A tryptophan, set in a loop and accompanied by several tyrosines, was the most distinctive residue of the site on gamma-glutamylcyclotransferase, from Hyphomicrobiales, against which an 81-residue minibinder was edited. All structures and outcomes described here were predicted by a model, and none was observed experimentally.

Target sequence: MNYFAYANLMDIDLIHGVAPSAKALSIACLRDYELSFGTTTDGAYNGARLAPVKGAETWGVHYELSESDMAAMDRSAGTDKGHWAHKSIVLHTAAGEVVASTTYDMPNPSAPAGAPAHYVEPLLKGARANKLPPAYIAKLETLLKGA

Starting binder sequence: MVEARFAIVAKNEKGEEVLMFFRAIEDDKSEEKIRKKAKKLAELVAKYFGFKSDEYRIVFEEDKEELEEAVKKGGEVDLLF

Structure prediction before any mutation:
């Protein structure tokens, strides 16, 4: 199964703790969305989400992983509790391919939020290790300042 | 392939115990290798969250009584998204 990671699960060591079968296929761009942070509908958690912003880009890691690992990811995302939900997306890979895939997004954020402190290191580690575009890494550093 | 399921149990800022669920897979049945992977992941997660070594513990799914007690006290959290 395919999964696009745009936040802390770009850290391969972290994603392997939930989805040990995860293999990075490529880096990819999601157009017209901006990485943001929000509060879940029930107010329980602050976490990563995708804000629709025309002309924006969100870069991340496109993974392949097993069906059983996707089920474990769903539990971690609290999909049965409405915290994060599956989102059908179209990715532009670094090689120029256009592929249909899936990610997680916060379906009904109750409030905007700042980045939780525990996102900072894995997000930057994952971005640097996967060699996301330098201009995008600089945007992440600015976004995560003060976390 | 051998799979183990475990939780990292830590105290939040309010002093409540919270659980983060994880998995480890090994090519062989060495319990020692599985526990080493779980310890390494717990250290990484603790670093990201700022937990000191005495602020978290690892609980394997085979110890259901301990997991059930931790859920009653603080509950499960979605800390990976």
């Amino acid at each position: 199964m395919n999964y696009f990671a745009y936040a802390n699960l770009m850290d391969i060591d972290l994603i392997h703790g939930v989805a040990p079968s995860a293999k990075a296929l490529s880096i990819a761009c999601l157009r017209d969305y901006e990485l943001s942070f929000g509060t879940t509908t029930d107010g329980a958690y602050n976490g990563a989400r995708l804000a629709p912003v025309k002309g924006a880009e969100t870069w991340g890691v496109h993974y392949e992983l097993s069906e059983s690992d996707m089920a474990a990811m769903d539990r971690s995302a609290g999909t049965d509790k409405g915290h994060w939900a599956h989102k059908s997306i179209v990715l532009h890979t670094a090689a120029g391919e256009v592929v249909a895939s899936t990610t997680y997004d916060m379906p009904n954020p109750s409030a905007p939020a700042g980045a939780p402190a525990h996102y900072v290191e894995p997000l930057l580690k994952g971005a640097r290790a996967n060699k996301l575009p330098p201009a995008y890494i600089a945007k992440l550093e600015t976004l995560l300042k003060g976390a | 392939m051998v799979e183990a399921r475990f939780a990292i149990v830590a105290k939040n800022e309010k002093g409540e115990e919270v659980l983060m669920f994880f998995r480890a897979i090994e090519d062989d049945k060495s319990e020692e290798k599985i526990r080493k992977k779980a310890k390494k992941l717990a250290e990484l997660v603790a670093k990201y969250f700022g937990f000191k070594s005495d602020e978290y513990r690892i609980v394997f799914e085979e110890d259901k009584e301990e997991l059930e007690e931790a859920v009653k006290k603080g509950g499960e959290v979605d800390l990976l998204f």

The binder met the target through its second strand, first helix and C-terminal loop. Each round edited the incumbent, the best design up to that point.

## Round 1: Position 78

Asp78Asn neutralized a binder loop residue that lay against target Tyr45 and hydrogen-bonded to His83. With it in place, the target was predicted to be engaged about as well as by the incumbent, which was retained. Asparagine lost the bond but added contacts with target Ala77 and Trp84, possibly an even trade.

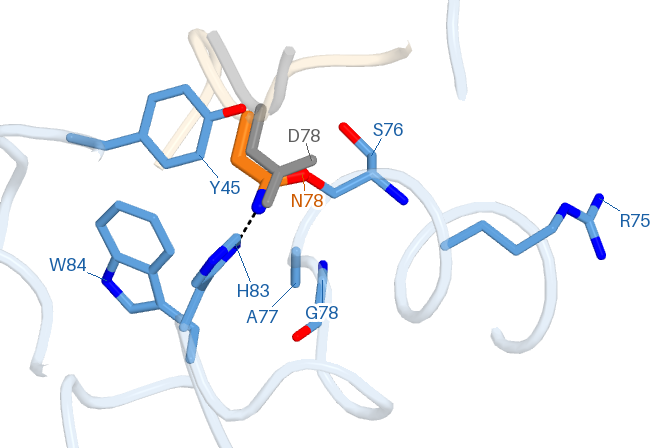
Asp78Asn, with the old side chain gray, the new one orange, and target residues including Tyr45, His83 and Trp84 blue. Each close-up shows one of several predicted models, with close polar atoms joined by dashes; the discussion ignores those that don't recur across predictions.

## Round 2: Position 23

Arg23Gly truncated a strand residue that hydrogen-bonded to the backbone of target Gly17 and Val18, rested on Pro20 and formed a salt bridge with Asp69. The modelling pointed to a large loss in affinity. Glycine only grazed the target, and binder Phe22 and Ile25 lost their packing, suggesting that arginine had positioned the whole strand.

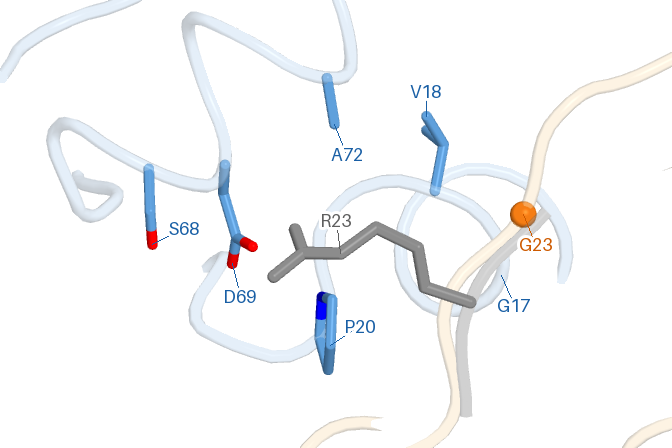
Arg23Gly beside target Gly17, Val18, Pro20 and Asp69.

## Round 3: Positions 21, 41, 75 and 81

Phe21Tyr, Leu41Phe, Gly75Lys and Phe81Gln came together. Binder Phe21 had brushed target Val18, Leu41 had touched target Gly17, Gly75 had lacked a stable partner, and Phe81 had sat among target residues including Leu9, Met73, Trp84 and Tyr104. If the binder took on all four, its engagement was expected to be enhanced, and they were carried forward.

Tyr21 reached target Arg75, Phe41 covered target Leu14 as well as Gly17, and Lys75 remained free. Gln81 still met target Trp84 and Tyr104 and hydrogen-bonded to Asn8 and Tyr119. Broader packing and new polar bonds may both have helped, but no edit was isolated.

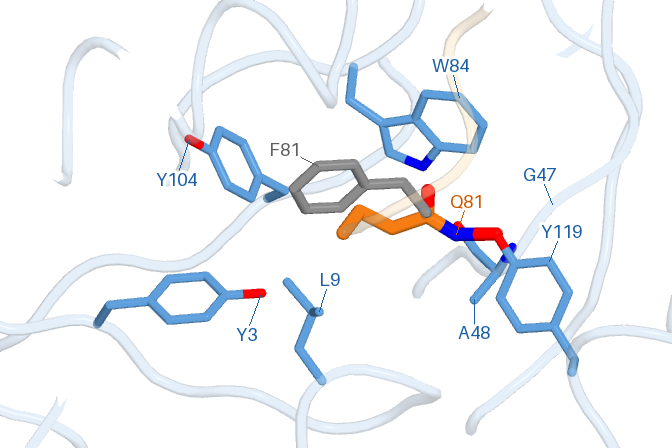
Phe81Gln among target Tyr3, Trp84, Tyr104 and Tyr119.

## Round 4: Positions 44 and 48

Leu44Phe and Tyr48Gln altered the helix. Leu44 had touched target Asp13, while Tyr48 had hydrogen-bonded to target Asp11 and Lys125 and lain against Leu14, Glu121 and Pro122. With both in place, predicted engagement was far worse than the incumbent's. The binder could not be placed reliably, so loss of the tyrosine ring and crowding by phenylalanine remained conjectures.

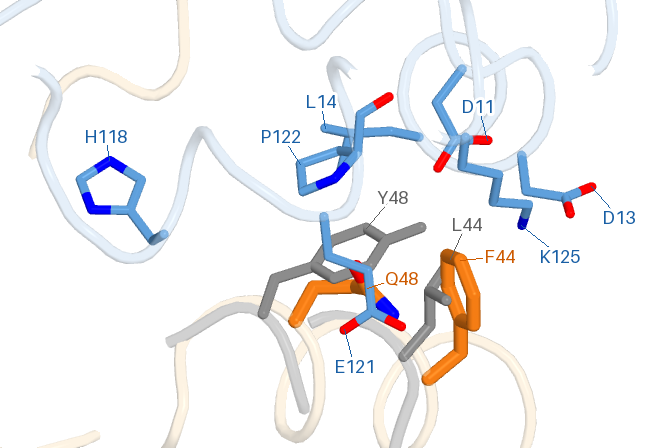
Tyr48Gln and Leu44Phe near target Asp11, Asp13, Glu121 and Lys125.

## Round 5: Positions 41, 49, 80 and 81

The edits were Phe41Ser, Phe49Leu, Leu80Trp and Gln81Met. The phenylalanines had covered target Leu14, Gly17 and His118, Leu80 had met target Leu9, Leu14 and Val18, and Gln81 had adjoined target Trp84. The likely result was a large loss in computed affinity. No dependable arrangement emerged, and the cause could not be assigned.

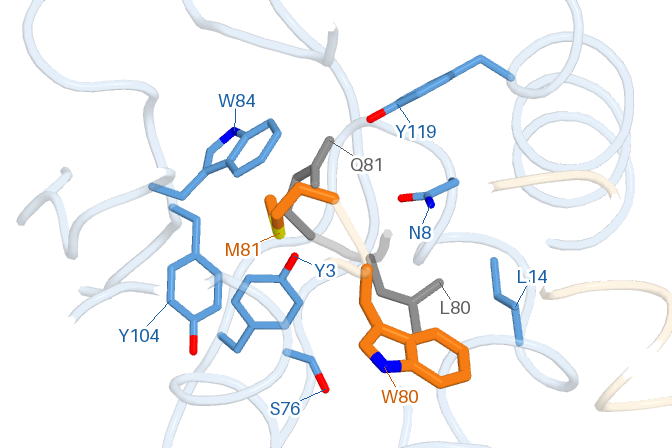
Gln81Met and Leu80Trp near target Asn8, Leu14, Trp84 and Tyr104.

## Round 6: Position 23

Arg23Asn shortened the residue linking the target backbone to target Asp69. If the binder adopted it, engagement was expected to be severely impaired. Asparagine bonded to target Ser76 instead, and binder Phe22 left target Gly17. A short, neutral side chain apparently could not hold the original arrangement.

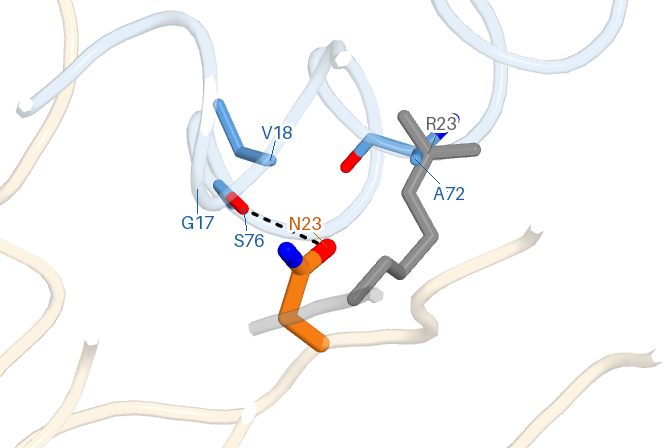
Arg23Asn near target Gly17, Val18 and Ser76, with the old binder laid onto the new pose.

## Round 7: Positions 78 and 80

Asp78Arg and Leu80Gly replaced an aspartate contacting target Tyr45, Ala77 and His83 and a leucine contacting target Leu9, Leu14 and Val18. With the pair in place, modelled engagement surpassed the incumbent's, and both were kept.

Arg78 held target Tyr45 and His83 and added Gly78 and Trp84. Gly80 made little contact, but binder Leu79 settled on target Leu14 and Gln81 bonded to target Tyr3. Glycine's flexibility may have let the loop reseat, although its share could not be separated from arginine's.

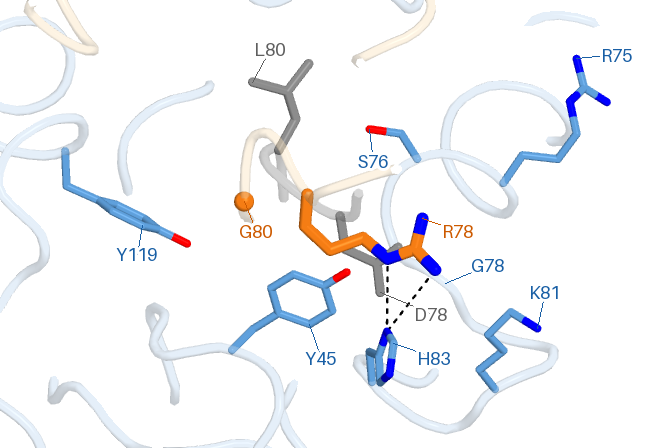
Asp78Arg and Leu80Gly among target Tyr45, Ser76, His83 and Tyr119.

## Round 8: Positions 22 and 81

Phe22Leu removed a ring from target Gly17 and Val18, and Gln81Phe removed the amide bonded to target Tyr3. The prediction was a steep fall in affinity. Leu22 found no lasting contact, while Phe81 touched target Trp84 and Tyr104 without bonding to Tyr3 or Tyr119. Either loss could have been responsible.

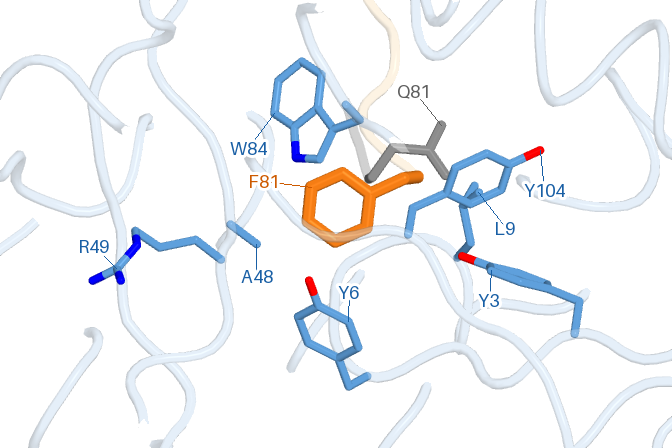
Gln81Phe among target Tyr3, Trp84 and Tyr104.

## Round 9: Position 41

Phe41Tyr added a hydroxyl to the ring covering target Leu14 and Gly17. If the binder carried it, engagement was expected to be greatly weakened. Tyrosine left target Leu14 and bonded to the backbone of His16, while binder Gln81 lost target Tyr3. Satisfying the hydroxyl may have drawn the ring off its nonpolar seat.

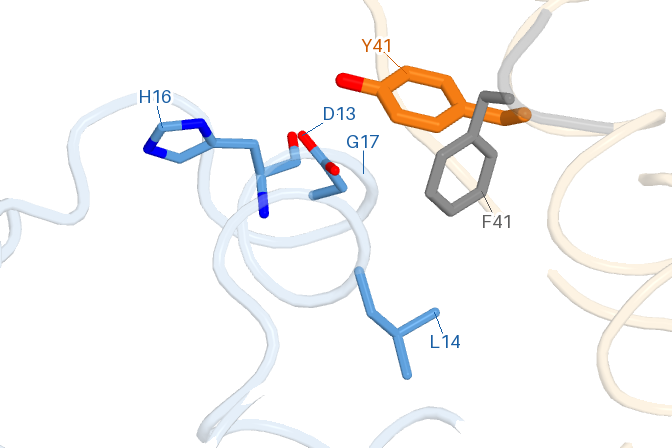
Phe41Tyr beside target Leu14, His16 and Gly17.

## Round 10: Positions 76 and 80

Glu76Leu and Gly80Phe changed a glutamate whose backbone bonded to target Tyr45 and a glycine that merely skimmed the site. With these in place, the target was predicted to be engaged less well than by the incumbent. Leu76 kept the bond, and Phe80 packed among target Leu9, Met73, Ala77, Trp84 and Tyr104. Binder Gln81 lost target Ala77, so the ring perhaps competed with its neighbour.

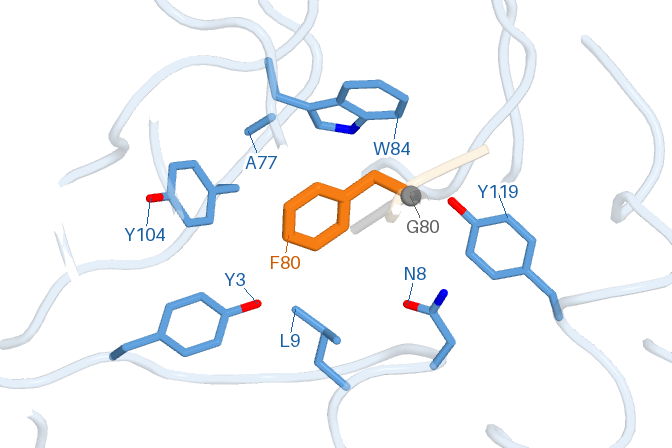
Gly80Phe among target Leu9, Ala77, Trp84 and Tyr104.

## Round 11: Positions 22, 23, 25 and 41

Phe22Pro, Arg23Asn, Ile25Leu and Phe41Leu replaced residues that together held target Leu14, Gly17, Val18, Pro20 and Asp69. The modelling indicated much lower affinity. The strand lost its former partners and lay near target Arg75, while Leu41 kept only target Gly17. Arg23Asn had already been costly alone, and proline, which suits strands poorly, may have compounded it.

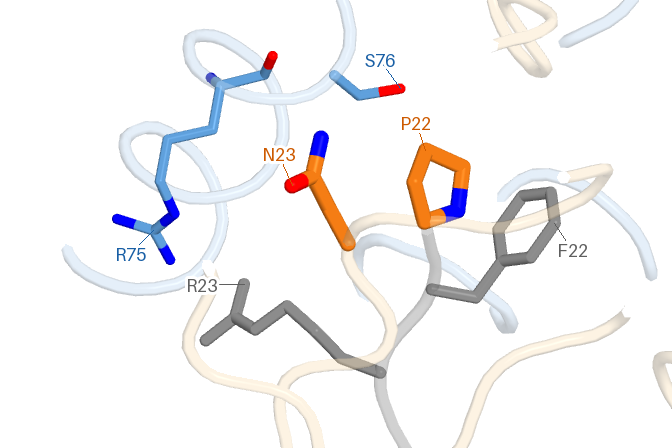
Arg23Asn and Phe22Pro near target Arg75 and Ser76, with the old binder laid onto the new pose.

## Round 12: Positions 22 and 41

Phe22Tyr and Phe41Asp altered the two rings covering target Leu14, Gly17 and Val18. If the binder took on both, engagement was expected to suffer greatly. Tyr22 had no stable partner, Asp41 lost target Leu14, and binder Arg23 lost its salt bridge. This nonpolar patch seemed ill suited to polar groups.

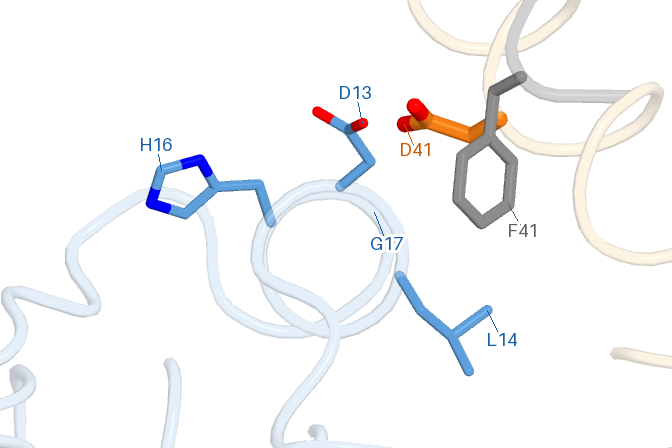
Phe41Asp beside target Asp13, Leu14 and Gly17.

## Round 13: Position 49

Phe49Tyr added a hydroxyl to the helix ring resting on target His118. With it in place, predicted engagement was better than the incumbent's, and the edit was retained.

Tyrosine still touched only target His118, so its own contacts did not explain the gain. The binder loop rearranged, however, exchanging some hydrogen bonds as Arg78 formed a salt bridge with target Asp80 and Gly80 paired with the backbone of target Ser76.

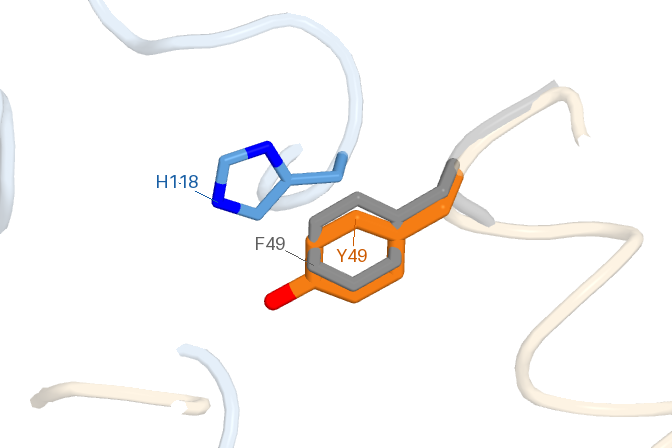
Phe49Tyr beside target His118.

## Round 14: Positions 49, 76, 79 and 81

Tyr49Phe, Glu76Asp, Leu79Met and Gln81Lys changed residues that respectively met target His118, Tyr45 (faintly), Leu14 and the pocket around Trp84. The computed result was a large loss in affinity. The first three kept those partners, while Lys81 made new backbone bonds but none to target Tyr3, Ala48 or Tyr119. Reversing the preceding gain and putting a charge in the pocket were both plausible costs.

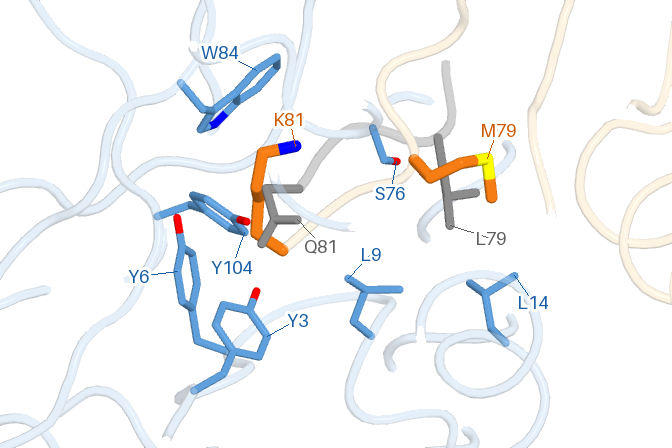
Gln81Lys and Leu79Met among target Tyr3, Leu14, Ser76 and Trp84.

## Round 15: Positions 22 and 81

Phe22Lys and Gln81Met replaced the ring on target Gly17 and Val18 and the glutamine bonded to target Tyr3, Ala48 and Tyr119. If the binder adopted them, engagement was expected to be sharply reduced. Lys22 made no persistent contact, and Met81 occupied the pocket but kept only the bond to target Tyr119. Both lost packing and lost polar bonds may have contributed.

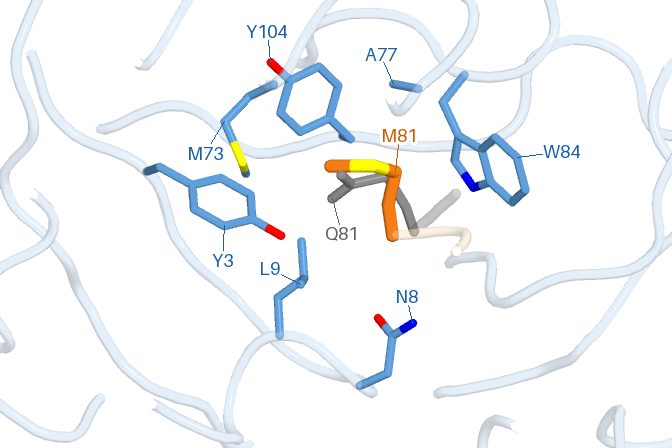
Gln81Met among target Tyr3, Leu9, Trp84 and Tyr104.

## Round 16: Positions 22 and 23

Phe22Ser and Arg23Leu changed the strand pair holding target Gly17, Val18, Pro20 and Asp69. With both in place, modelled engagement fell far below the incumbent's. Ser22 made no steady contact, Leu23 only brushed the target, and binder Ile25 left target Pro20, again suggesting an unseated strand.

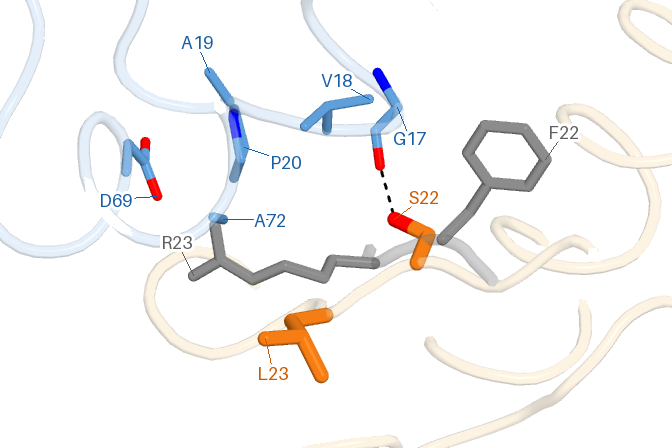
Arg23Leu and Phe22Ser near target Gly17, Val18, Pro20 and Asp69.

## Round 17: Positions 23, 49, 78 and 80

Arg23Gln, Tyr49His, Arg78Glu and Gly80Gln replaced partners of target Asp69, His118, Asp80 and Ser76, respectively. The prediction was a large drop in affinity. Gln23 preserved the backbone bonds and hydrogen-bonded to target Asp69, and His49 stayed on target His118. Both arginine salt bridges disappeared, however, as did the bond from position 80 to target Ser76, and any of these losses may have mattered.

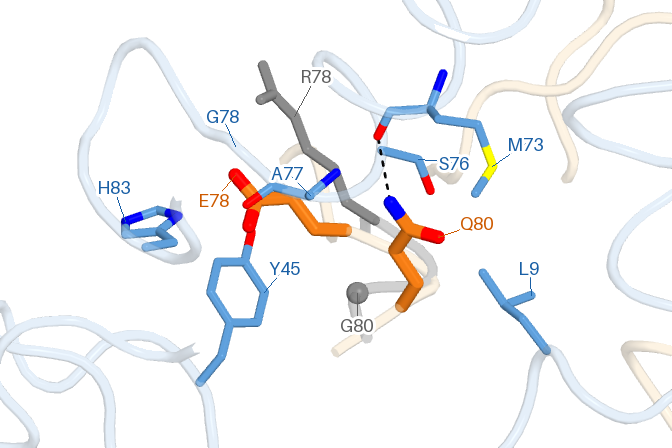
Arg78Glu and Gly80Gln among target Tyr45, Ser76 and His83.

## What the predictions favored

The best design was that of round 13, predicted to bind far better than the start, with a confidently modelled interface. It carried Phe21Tyr, Leu41Phe, Phe49Tyr, Gly75Lys, Asp78Arg, Leu80Gly and Phe81Gln.

Final binder sequence: MVEARFAIVAKNEKGEEVLMYFRAIEDDKSEEKIRKKAKKFAELVAKYYGFKSDEYRIVFEEDKEELEEAVKKGKEVRLGQ

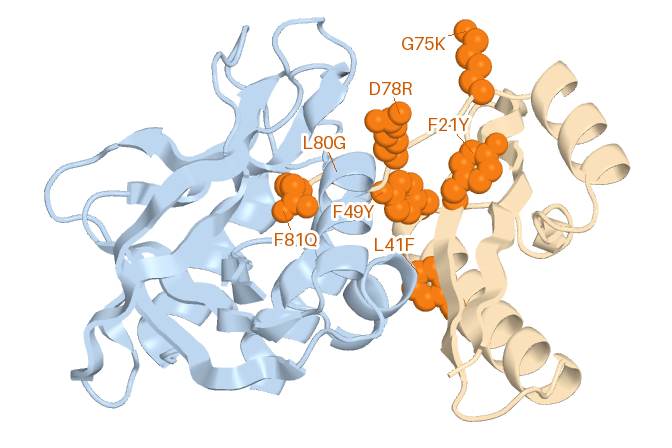
The final complex, with the target pale blue, the binder pale orange and side chains that differ from the start as orange spheres.

On the binder strand, the predictions favored arginine at 23, long enough to bond to the target backbone and charged to pair with target Asp69. They also favored phenylalanines at 22 and 41 over target Leu14, Gly17 and Val18, although position 22 was never edited alone. On the helix, tyrosine was preferred to phenylalanine at 49, and Tyr48 bridged target Asp11 and Pro122, though its importance rested on a paired edit.

In the binder loop, combined edits favored arginine at 78 near target Asp80, leucine at 79 on target Leu14, glycine at 80, and glutamine at 81, whose neutral amide could hydrogen-bond within the aromatic pocket. The changes to avoid were shortening Arg23, adding polarity at 22 or 41 and, less certainly, adding bulk at 80 or exchanging Gln81 for a nonpolar or charged residue.